# Side-chain replacements in an antibody Fv against a flavoprotein

The starting design was an antibody Fv of 236 residues, modeled against a mostly helical surface of a flavoprotein from Streptomycetaceae.

Target sequence: MTGDQPVLYLLGTGAQPVLTIAAAVEQAQADGWRVCLGLTPTAARWLHPYLAGLEALTGAPVRSHYKLPGEEDVWPTADVVLLAPATFNTINRWALGLTDSFVVGYAAEALGRGIPTVALPCVNAALAAHPQYARSVETLRLAGARVVLPETNTAPGQDDTPDFGWALALHEARNALQHPAP

Starting design: VH: EVQLVESGGGLVQPGRSLRLSCTASGFTFSDYLMSWVRQAPGKGLEWVAEINTKKYDSHTEYAESVKGRFTISRDDSKSIVYLQMNSLRTEDTALYYCTRVKVELIRPTIQLVDYMDVWGKGTTVTVSS VL: DIQMTQSPSSVSASVGDRVTITCRASQSIYLWLNWYQQKPGKAPKLLIYAASNLQSGVPSRFSGSGSGTDFTLTISSLQPEDFASYFCQQLAIYPFTFGGGTKVEME

Modelled complex:
Amino acid sequence: MTGDQPVLYLLGTGAQPVLTIAAAVEQAQADGWRVCLGLTPTAARWLHPYLAGLEALTGAPVRSHYKLPGEEDVWPTADVVLLAPATFNTINRWALGLTDSFVVGYAAEALGRGIPTVALPCVNAALAAHPQYARSVETLRLAGARVVLPETNTAPGQDDTPDFGWALALHEARNALQHPAP
Amino acid sequence: EVQLVESGGGLVQPGRSLRLSCTASGFTFSDYLMSWVRQAPGKGLEWVAEINTKKYDSHTEYAESVKGRFTISRDDSKSIVYLQMNSLRTEDTALYYCTRVKVELIRPTIQLVDYMDVWGKGTTVTVSS
Amino acid sequence: DIQMTQSPSSVSASVGDRVTITCRASQSIYLWLNWYQQKPGKAPKLLIYAASNLQSGVPSRFSGSGSGTDFTLTISSLQPEDFASYFCQQLAIYPFTFGGGTKVEME
């Protein structure tokens, strides 16, 4: 580390737990991370009033789109990528290499660069039973991603536990930094 | 002193257009989200539209009842937010408030929240044959 | 859209009474609920933001509680200036819908 903290790319998607991502940012900072926050278009739309506050909190621009031609990359190089929450759609697009969104593009590139990548899906039981979901999770795990599927990983809007799963996600990100092989 | 002053209201026929303006003073306008809220006579409050800062591409959101007919916009050099109202209906008759949206990080929950901390006095739009 | 159900629609009360107003969201909005007061002929004024945080200058007899879907505004001892309409608003997900309002009027 060139005098800097380890860098976490926190990539949020359009599931209800993303609404509490400010708490996850602050917890990651307390754990010693420099946090760079990326949001899918759906997540960014839901959080639009808060984007300036999230930028102030992280100390880096919050990104939801690919940079325009001629723009410089404003984020430092990631040490770990954490995709949380990850929707059913995001998991499937990521596994299939469909990088039409910035968040999925970074997650896909991280695998190819060998950057430790952790995902915490937020998928209800009905969608999780779809056969493509299990195939997508297997594909991502074979590519080296840590896809965390614990029994306690439920959709927060249904059990109304806003910080549920964030502690697990950040624990797994810390483990990925210290033990880069899954 | 932070102030929001609405103008441009009036009596118009259904199907016509009207443009509301809200002039802001006493704060750095370009740093704030702005919103329109309306209140039909004797009725409750209805959120109409919101616009983000230029940094976030002046992203707009609309109530379903006005989507496709109303356009919120801003001119940061003049500190003005606009509401262009096309294809007006009698149901659009209301007092239209301009609001400033403030964002704050609260504790101990660690949550970014927003609220409409400054309201104008409103400008009346009457849509009647 | 998130539906905000506010009750009661009106309440008759006397000075000194405890008044309780409720708002229910059709889905979880965590703590993203604000309360506003509106006196006749005036613009709304913010009372409480993020469910329970009292805006500067608002008397301590006002309090808010709740999270998730069920929220309450309480006036512990009603004063003459508190006869007004009260509105909740959710700010979790666009569009930022208001409750239908509660008119607090003198008995």

Every structure here was computed, so each effect on binding is a prediction rather than a measurement. Residues are numbered sequentially along each chain, not by an antibody convention.

Heavy CDR-H3 lay across target A22, A23, E26 and the helix around Y50, while CDR-H2 met target H48, L51, A52 and E55. Light CDR-L1 covered target Q16, L19 and T20, and CDR-L3 reached R45, P49 and Y50. Each design below was compared with its parent, the best design up to that point.

## Design 1: heavy L112Y and light W32M

Together, heavy L112Y and light W32M were computed to be strongly favorable. In CDR-H3, tyrosine kept the leucine's contacts with target A22, Y50, G53 and L54 and added a hydrogen bond to the G53 backbone. In CDR-L1, methionine stayed against target L19, lost T20, and exchanged the tryptophan's hydrogen bond to Y50 for nonpolar contact.

An aromatic ring may have filled the heavy-chain site better, and flexible methionine may have fitted more easily beside target Y50, but neither replacement was tested alone. Both were carried forward.

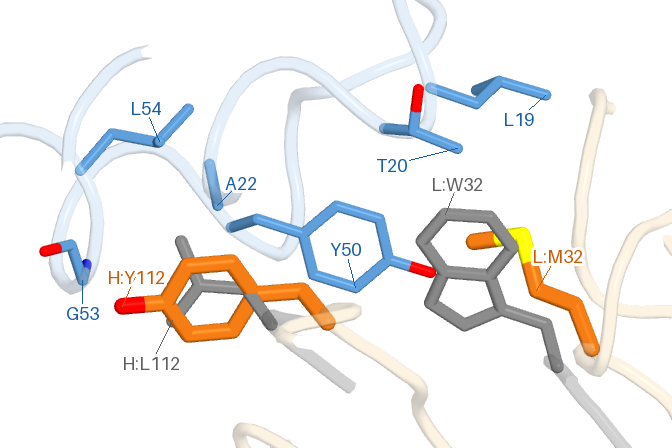
Heavy L112Y and light W32M near target L19, A22, Y50 and G53, with old side chains gray, new ones orange and target residues blue. Dashes in these pictures mark polar contacts in a single prediction; the discussion ignores those that don't recur across predictions.

## Design 2: heavy E50D and N52P

The CDR-H2 pair heavy E50D and N52P was computed to be unfavorable. Heavy E50 had only grazed target P49, and the shorter aspartate made no lasting contact. Proline still touched target H48 but lost the asparagine's hydrogen bonds to its side chain and backbone. Nearby, heavy Y56 lost its bonds to the target L51 and A52 backbone. A new bond from light Y94 to target H48 apparently did not compensate, and the parent was retained.

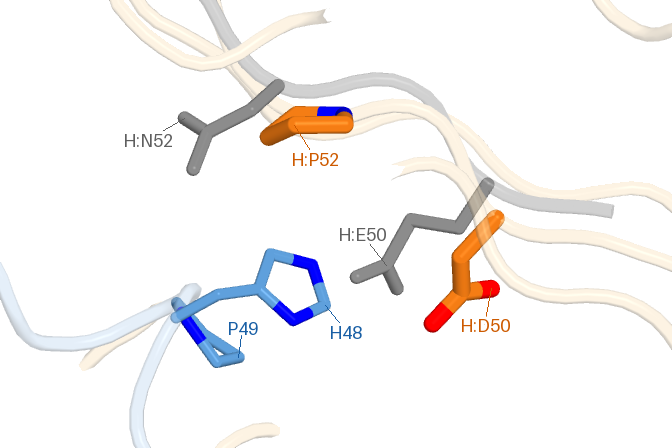
Heavy E50D and N52P beside target H48 and P49.

## Design 3: heavy V113W

Heavy V113W was computed to be strongly unfavorable and was discarded. The CDR-H3 valine had made only marginal contact with target Y50, and the variant could not be placed reliably on the target. The bulky indole may have distorted the loop, though no dependable contacts were available to show this.

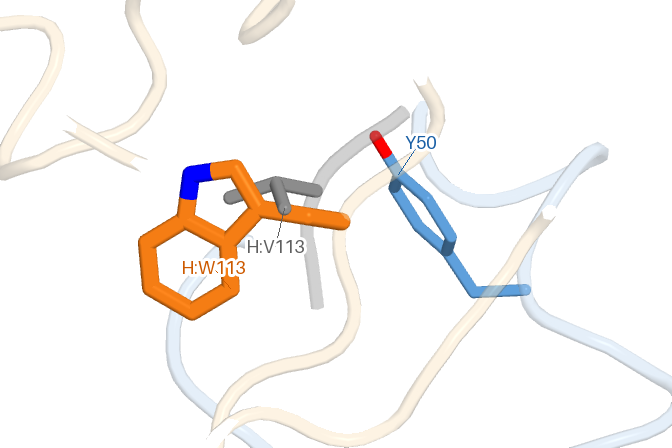
Heavy V113W near target Y50.

## Design 4: light L91D and A92Q

Combining light L91D and A92Q in CDR-L3 was computed to be markedly unfavorable. Aspartate preserved the backbone hydrogen bond to target Y50. Glutamine, replacing an alanine with little contact, bonded to target Q16 and leaned against L19, while light M32 lost its own contact with L19. Placing a charge where leucine had been may have been costly, or glutamine may have displaced the methionine. Despite the added hydrogen bond, neither replacement was kept.

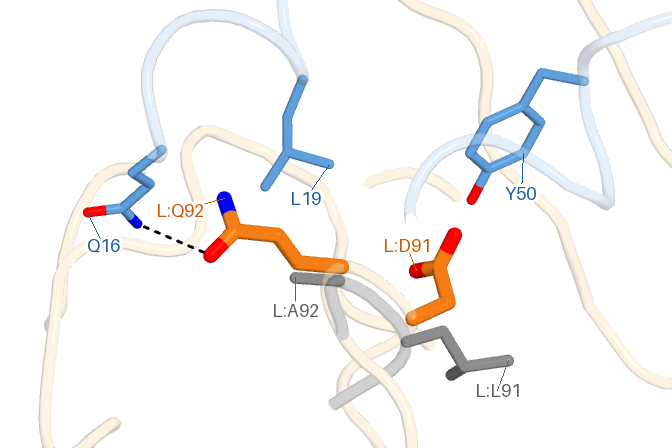
Light L91D and A92Q with target Q16, L19 and Y50.

## Design 5: heavy H59Q

The computed effect of heavy H59Q was unfavorable. This CDR-H2 position remained against target H48 and gained a backbone hydrogen bond to it. Light Y94 also engaged target H48, whereas heavy Y56 lost contact with it. These mixed changes did not clearly explain the result, and histidine stayed.

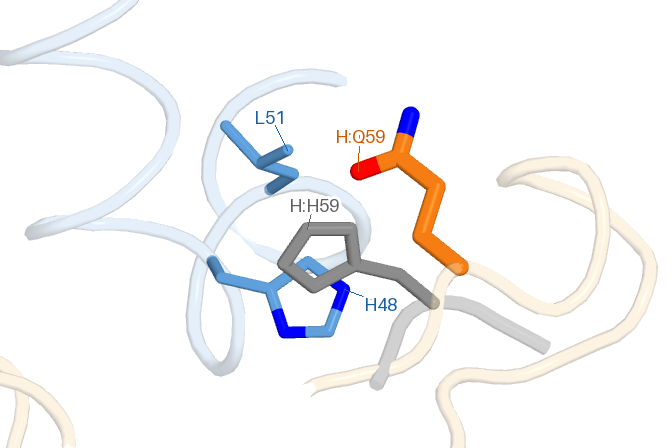
Heavy H59Q beside target H48 and L51.

## Design 6: light I29L

Light I29L was computed to be neutral. Neither isomer made persistent contact with the target from this CDR-L1 position, consistent with a conservative exchange outside the contact surface. The parent stood.

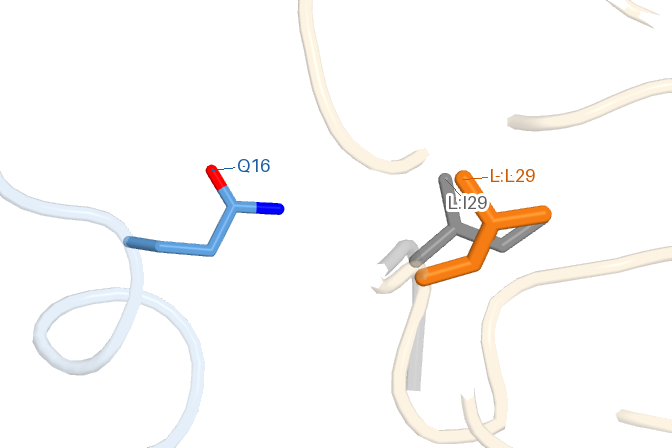
Light I29L with target Q16.

## Design 7: heavy T109N and V113D

Heavy T109N with V113D was computed to be strongly unfavorable. In the parent, these CDR-H3 residues only brushed target A23 and Y50, respectively. The variant had no reliable bound arrangement and was set aside. Taken with V113W, this suggested that heavy V113 supported the loop's shape, although T109N could also have contributed.

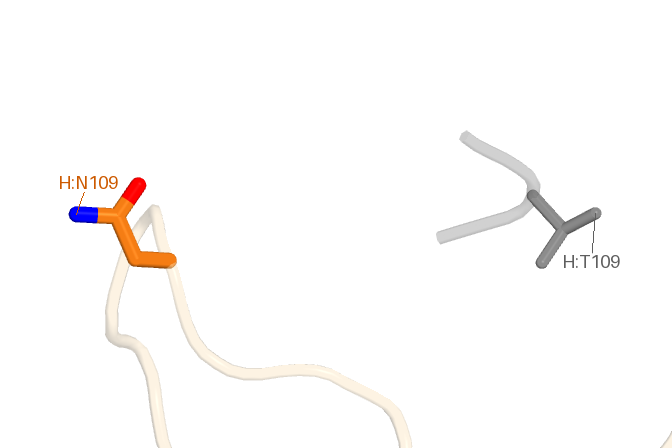
Heavy T109N, with the variant superimposed on the parent's pose and no target residue near enough to draw.

## Design 8: heavy Y112F

Removing a hydroxyl through heavy Y112F was computed to be favorable. Phenylalanine retained the contacts with target A22, Y50, G53 and L54 while giving up the hydrogen bond to the G53 backbone. A hydroxyl must shed water to enter a largely nonpolar site, and that bond may not have repaid the cost. This design became the parent.

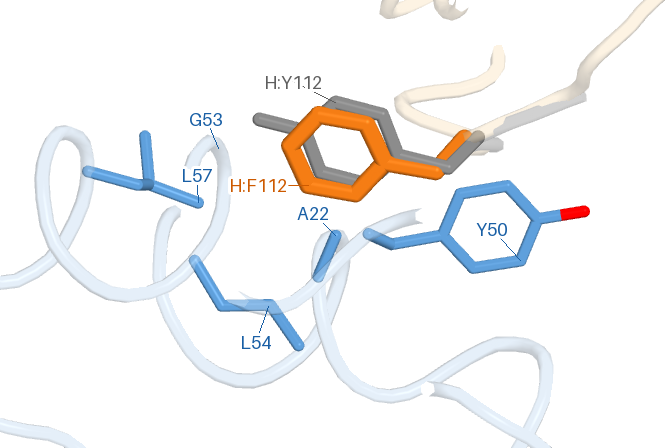
Heavy Y112F among target A22, Y50, G53, L54 and L57.

## Design 9: heavy Y56V and light M32F

Pairing heavy Y56V with light M32F was computed to be highly unfavorable. Valine still touched target H48 and A52, but lost L51 and the tyrosine's hydrogen bonds to E55 and the A52 backbone. The salt bridge from heavy K55 to target E55 also disappeared.

Light F32 kept the methionine's contacts with target L19 and Y50, yet light L91 lost its bond to Y50 and heavy I110 lost contact with target A22. The shorter reach of valine was a plausible cause, but the rigid new ring could have shared responsibility. Both were dropped.

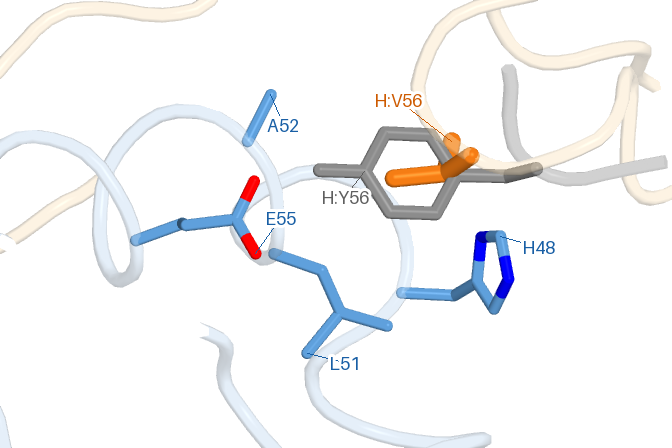
Heavy Y56V with target H48, L51, A52 and E55.

## Design 10: light Q27Y

For light Q27Y, the computed effect was neutral. The CDR-L1 glutamine had scarcely reached target Q16, whereas tyrosine rested against target P156 and G157. This extra contact, probably peripheral, brought no evident advantage, and the parent kept glutamine.

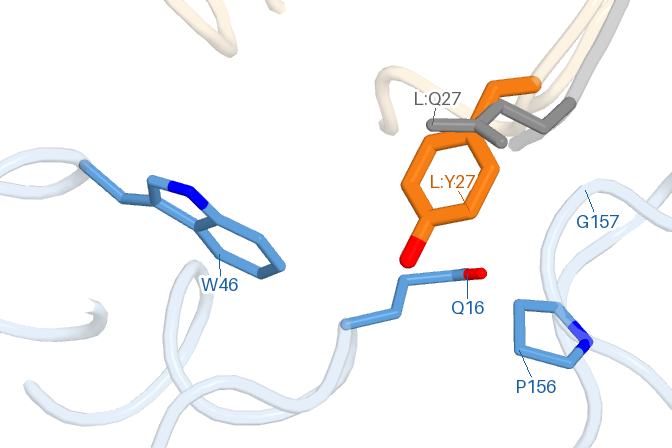
Light Q27Y near target Q16, W46, P156 and G157.

## Design 11: heavy I110L

Heavy I110L was computed to be unfavorable. Leucine stayed against target A23 and E26 but lost A22 and the main-chain hydrogen bond with A23. Isoleucine branches closer to the backbone, which may have held this part of CDR-H3 in a better geometry, and it was retained.

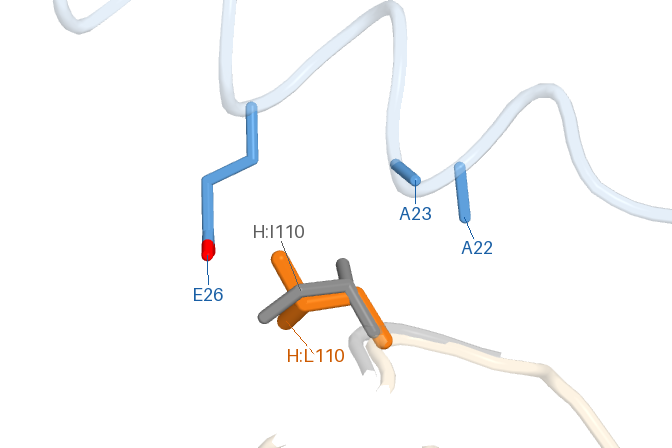
Heavy I110L beside target A22, A23 and E26.

## Design 12: heavy N52K

Introducing heavy N52K was computed to be strongly unfavorable. Asparagine had bonded to both the backbone and side chain of target H48, whereas the lysine variant gave no trustworthy pose and was not kept. Along with the design containing N52P, this suggested a need for a compact hydrogen-bonding side chain.

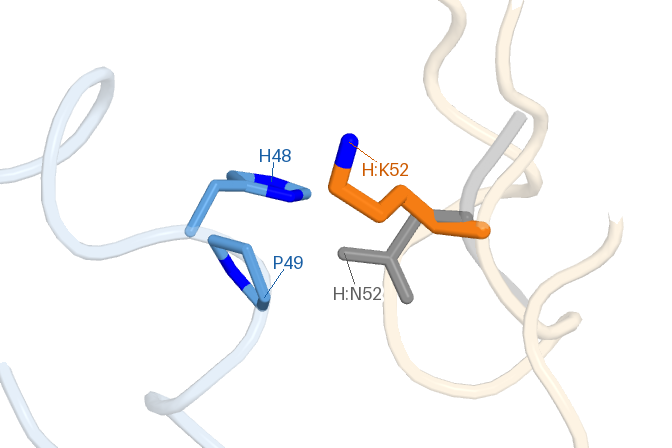
Heavy N52K near target H48 and P49.

## Design 13: heavy L105Y and light Y94F

Heavy L105Y and light Y94F were jointly computed to be unfavorable. The CDR-H3 leucine had only skimmed target A22 and E26, while tyrosine lay against E26 and hydrogen-bonded to it. Light F94 preserved the contact with target P49. However, heavy I110 lost target A22 and its main-chain bond with A23. The same losses had accompanied I110L, suggesting that they outweighed the new bond. The parent was unchanged.

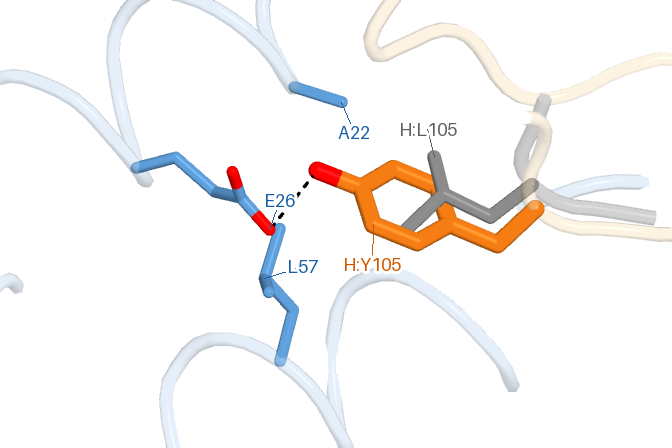
Heavy L105Y with target A22, E26 and L57.

## Design 14: light Y30M

In CDR-L1, light Y30M was computed to be unfavorable. Methionine still covered target Q16, L19 and T20 but could not reproduce the tyrosine's hydrogen bond to the Q16 backbone. Heavy Q111 also lost its bond to the target L19 backbone. Nonpolar coverage alone seemed insufficient here, and tyrosine stayed.

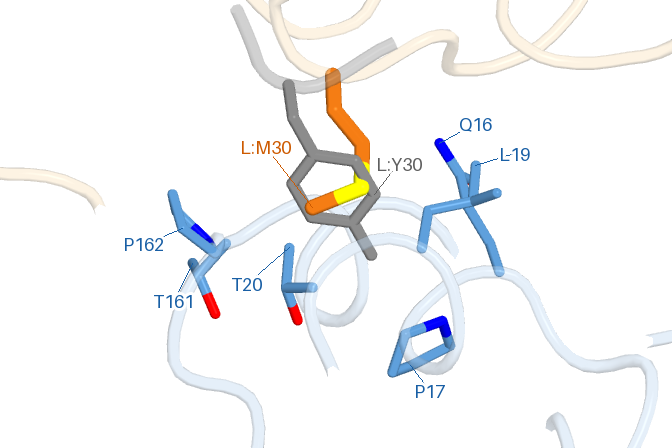
Light Y30M near target Q16, L19, T20 and T161.

## Design 15: heavy D114N

Heavy D114N was computed to be favorable. Like aspartate, the CDR-H3 asparagine touched target Y50 and hydrogen-bonded to it, and light F96 gained contact with target P49. A neutral amide probably cost less to bury than a carboxylate while serving the same bonding role. The replacement was carried forward.

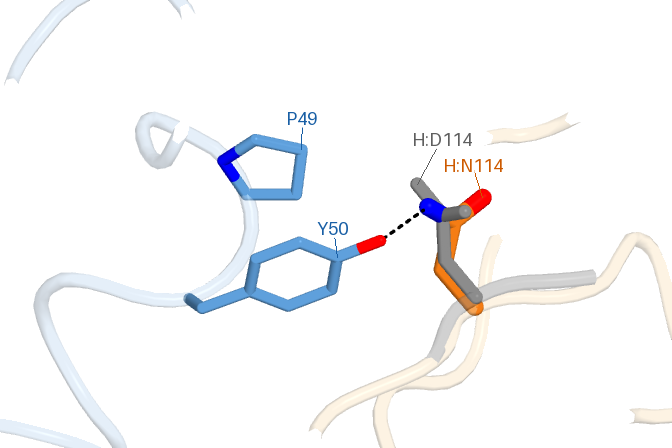
Heavy D114N beside target P49 and Y50.

## Design 16: light Q27A

Truncation by light Q27A was computed to be neutral and was not adopted. Alanine lost the glutamine's faint contact with target Q16. Since tyrosine had also made little difference, this side chain appeared to contribute little.

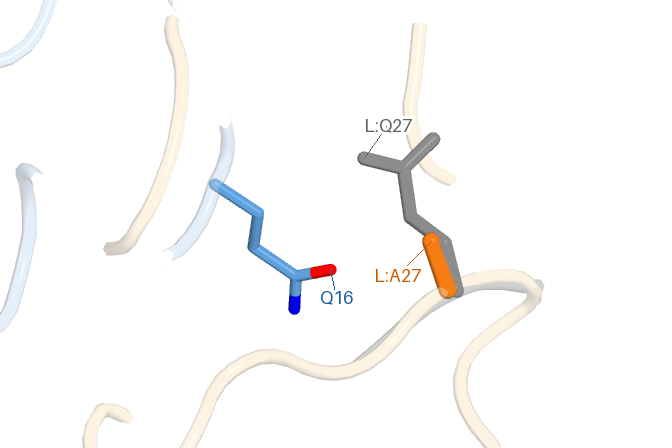
Light Q27A with target Q16.

## The final design and what the target wants

The best design was design 15, carrying heavy L112F, heavy D114N and light W32M. Relative to the start, this combination was computed to be strongly favorable, with a confidently predicted interface.

Final design: VH: EVQLVESGGGLVQPGRSLRLSCTASGFTFSDYLMSWVRQAPGKGLEWVAEINTKKYDSHTEYAESVKGRFTISRDDSKSIVYLQMNSLRTEDTALYYCTRVKVELIRPTIQFVNYMDVWGKGTTVTVSS VL: DIQMTQSPSSVSASVGDRVTITCRASQSIYLMLNWYQQKPGKAPKLLIYAASNLQSGVPSRFSGSGSGTDFTLTISSLQPEDFASYFCQQLAIYPFTFGGGTKVEME

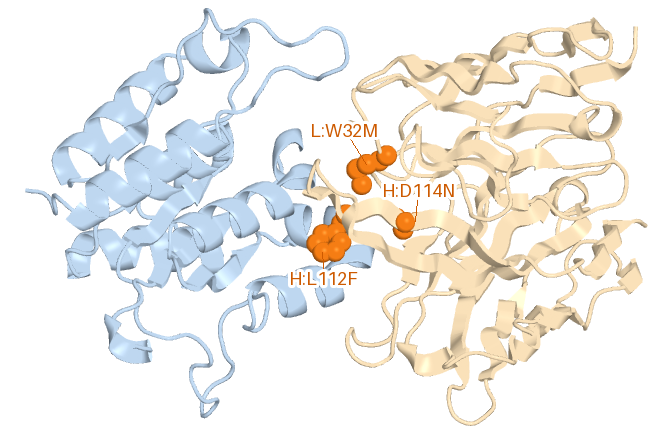
The final complex, with the target pale blue, the binder pale orange and side chains that differ from the start as orange spheres.

Around target Y50, the predictions favored uncharged side chains: phenylalanine over tyrosine at heavy 112 and asparagine over aspartate at heavy 114. Methionine at light 32 fitted this pattern, although it was never assessed alone.

Around target H48 and E55, they favored a small amide at heavy 52 and histidine at heavy 59, with less direct support for tyrosine at heavy 56. Along target Q16 to E26, they preferred side chains that preserved bonds to the target backbone, namely tyrosine at light 30 and isoleucine at heavy 110. Modeled salt bridges from heavy K55, E61 and R107 to target E55, R45 and E26, respectively, flanked these contacts.

Light 27 and 29 tolerated the replacements tried. The predictions argued against bulk at heavy 113, lysine at heavy 52 and, from paired replacements only, aspartate at heavy 113 or light 91. They generally favored preserving the existing contacts over adding a hydrogen bond at their expense.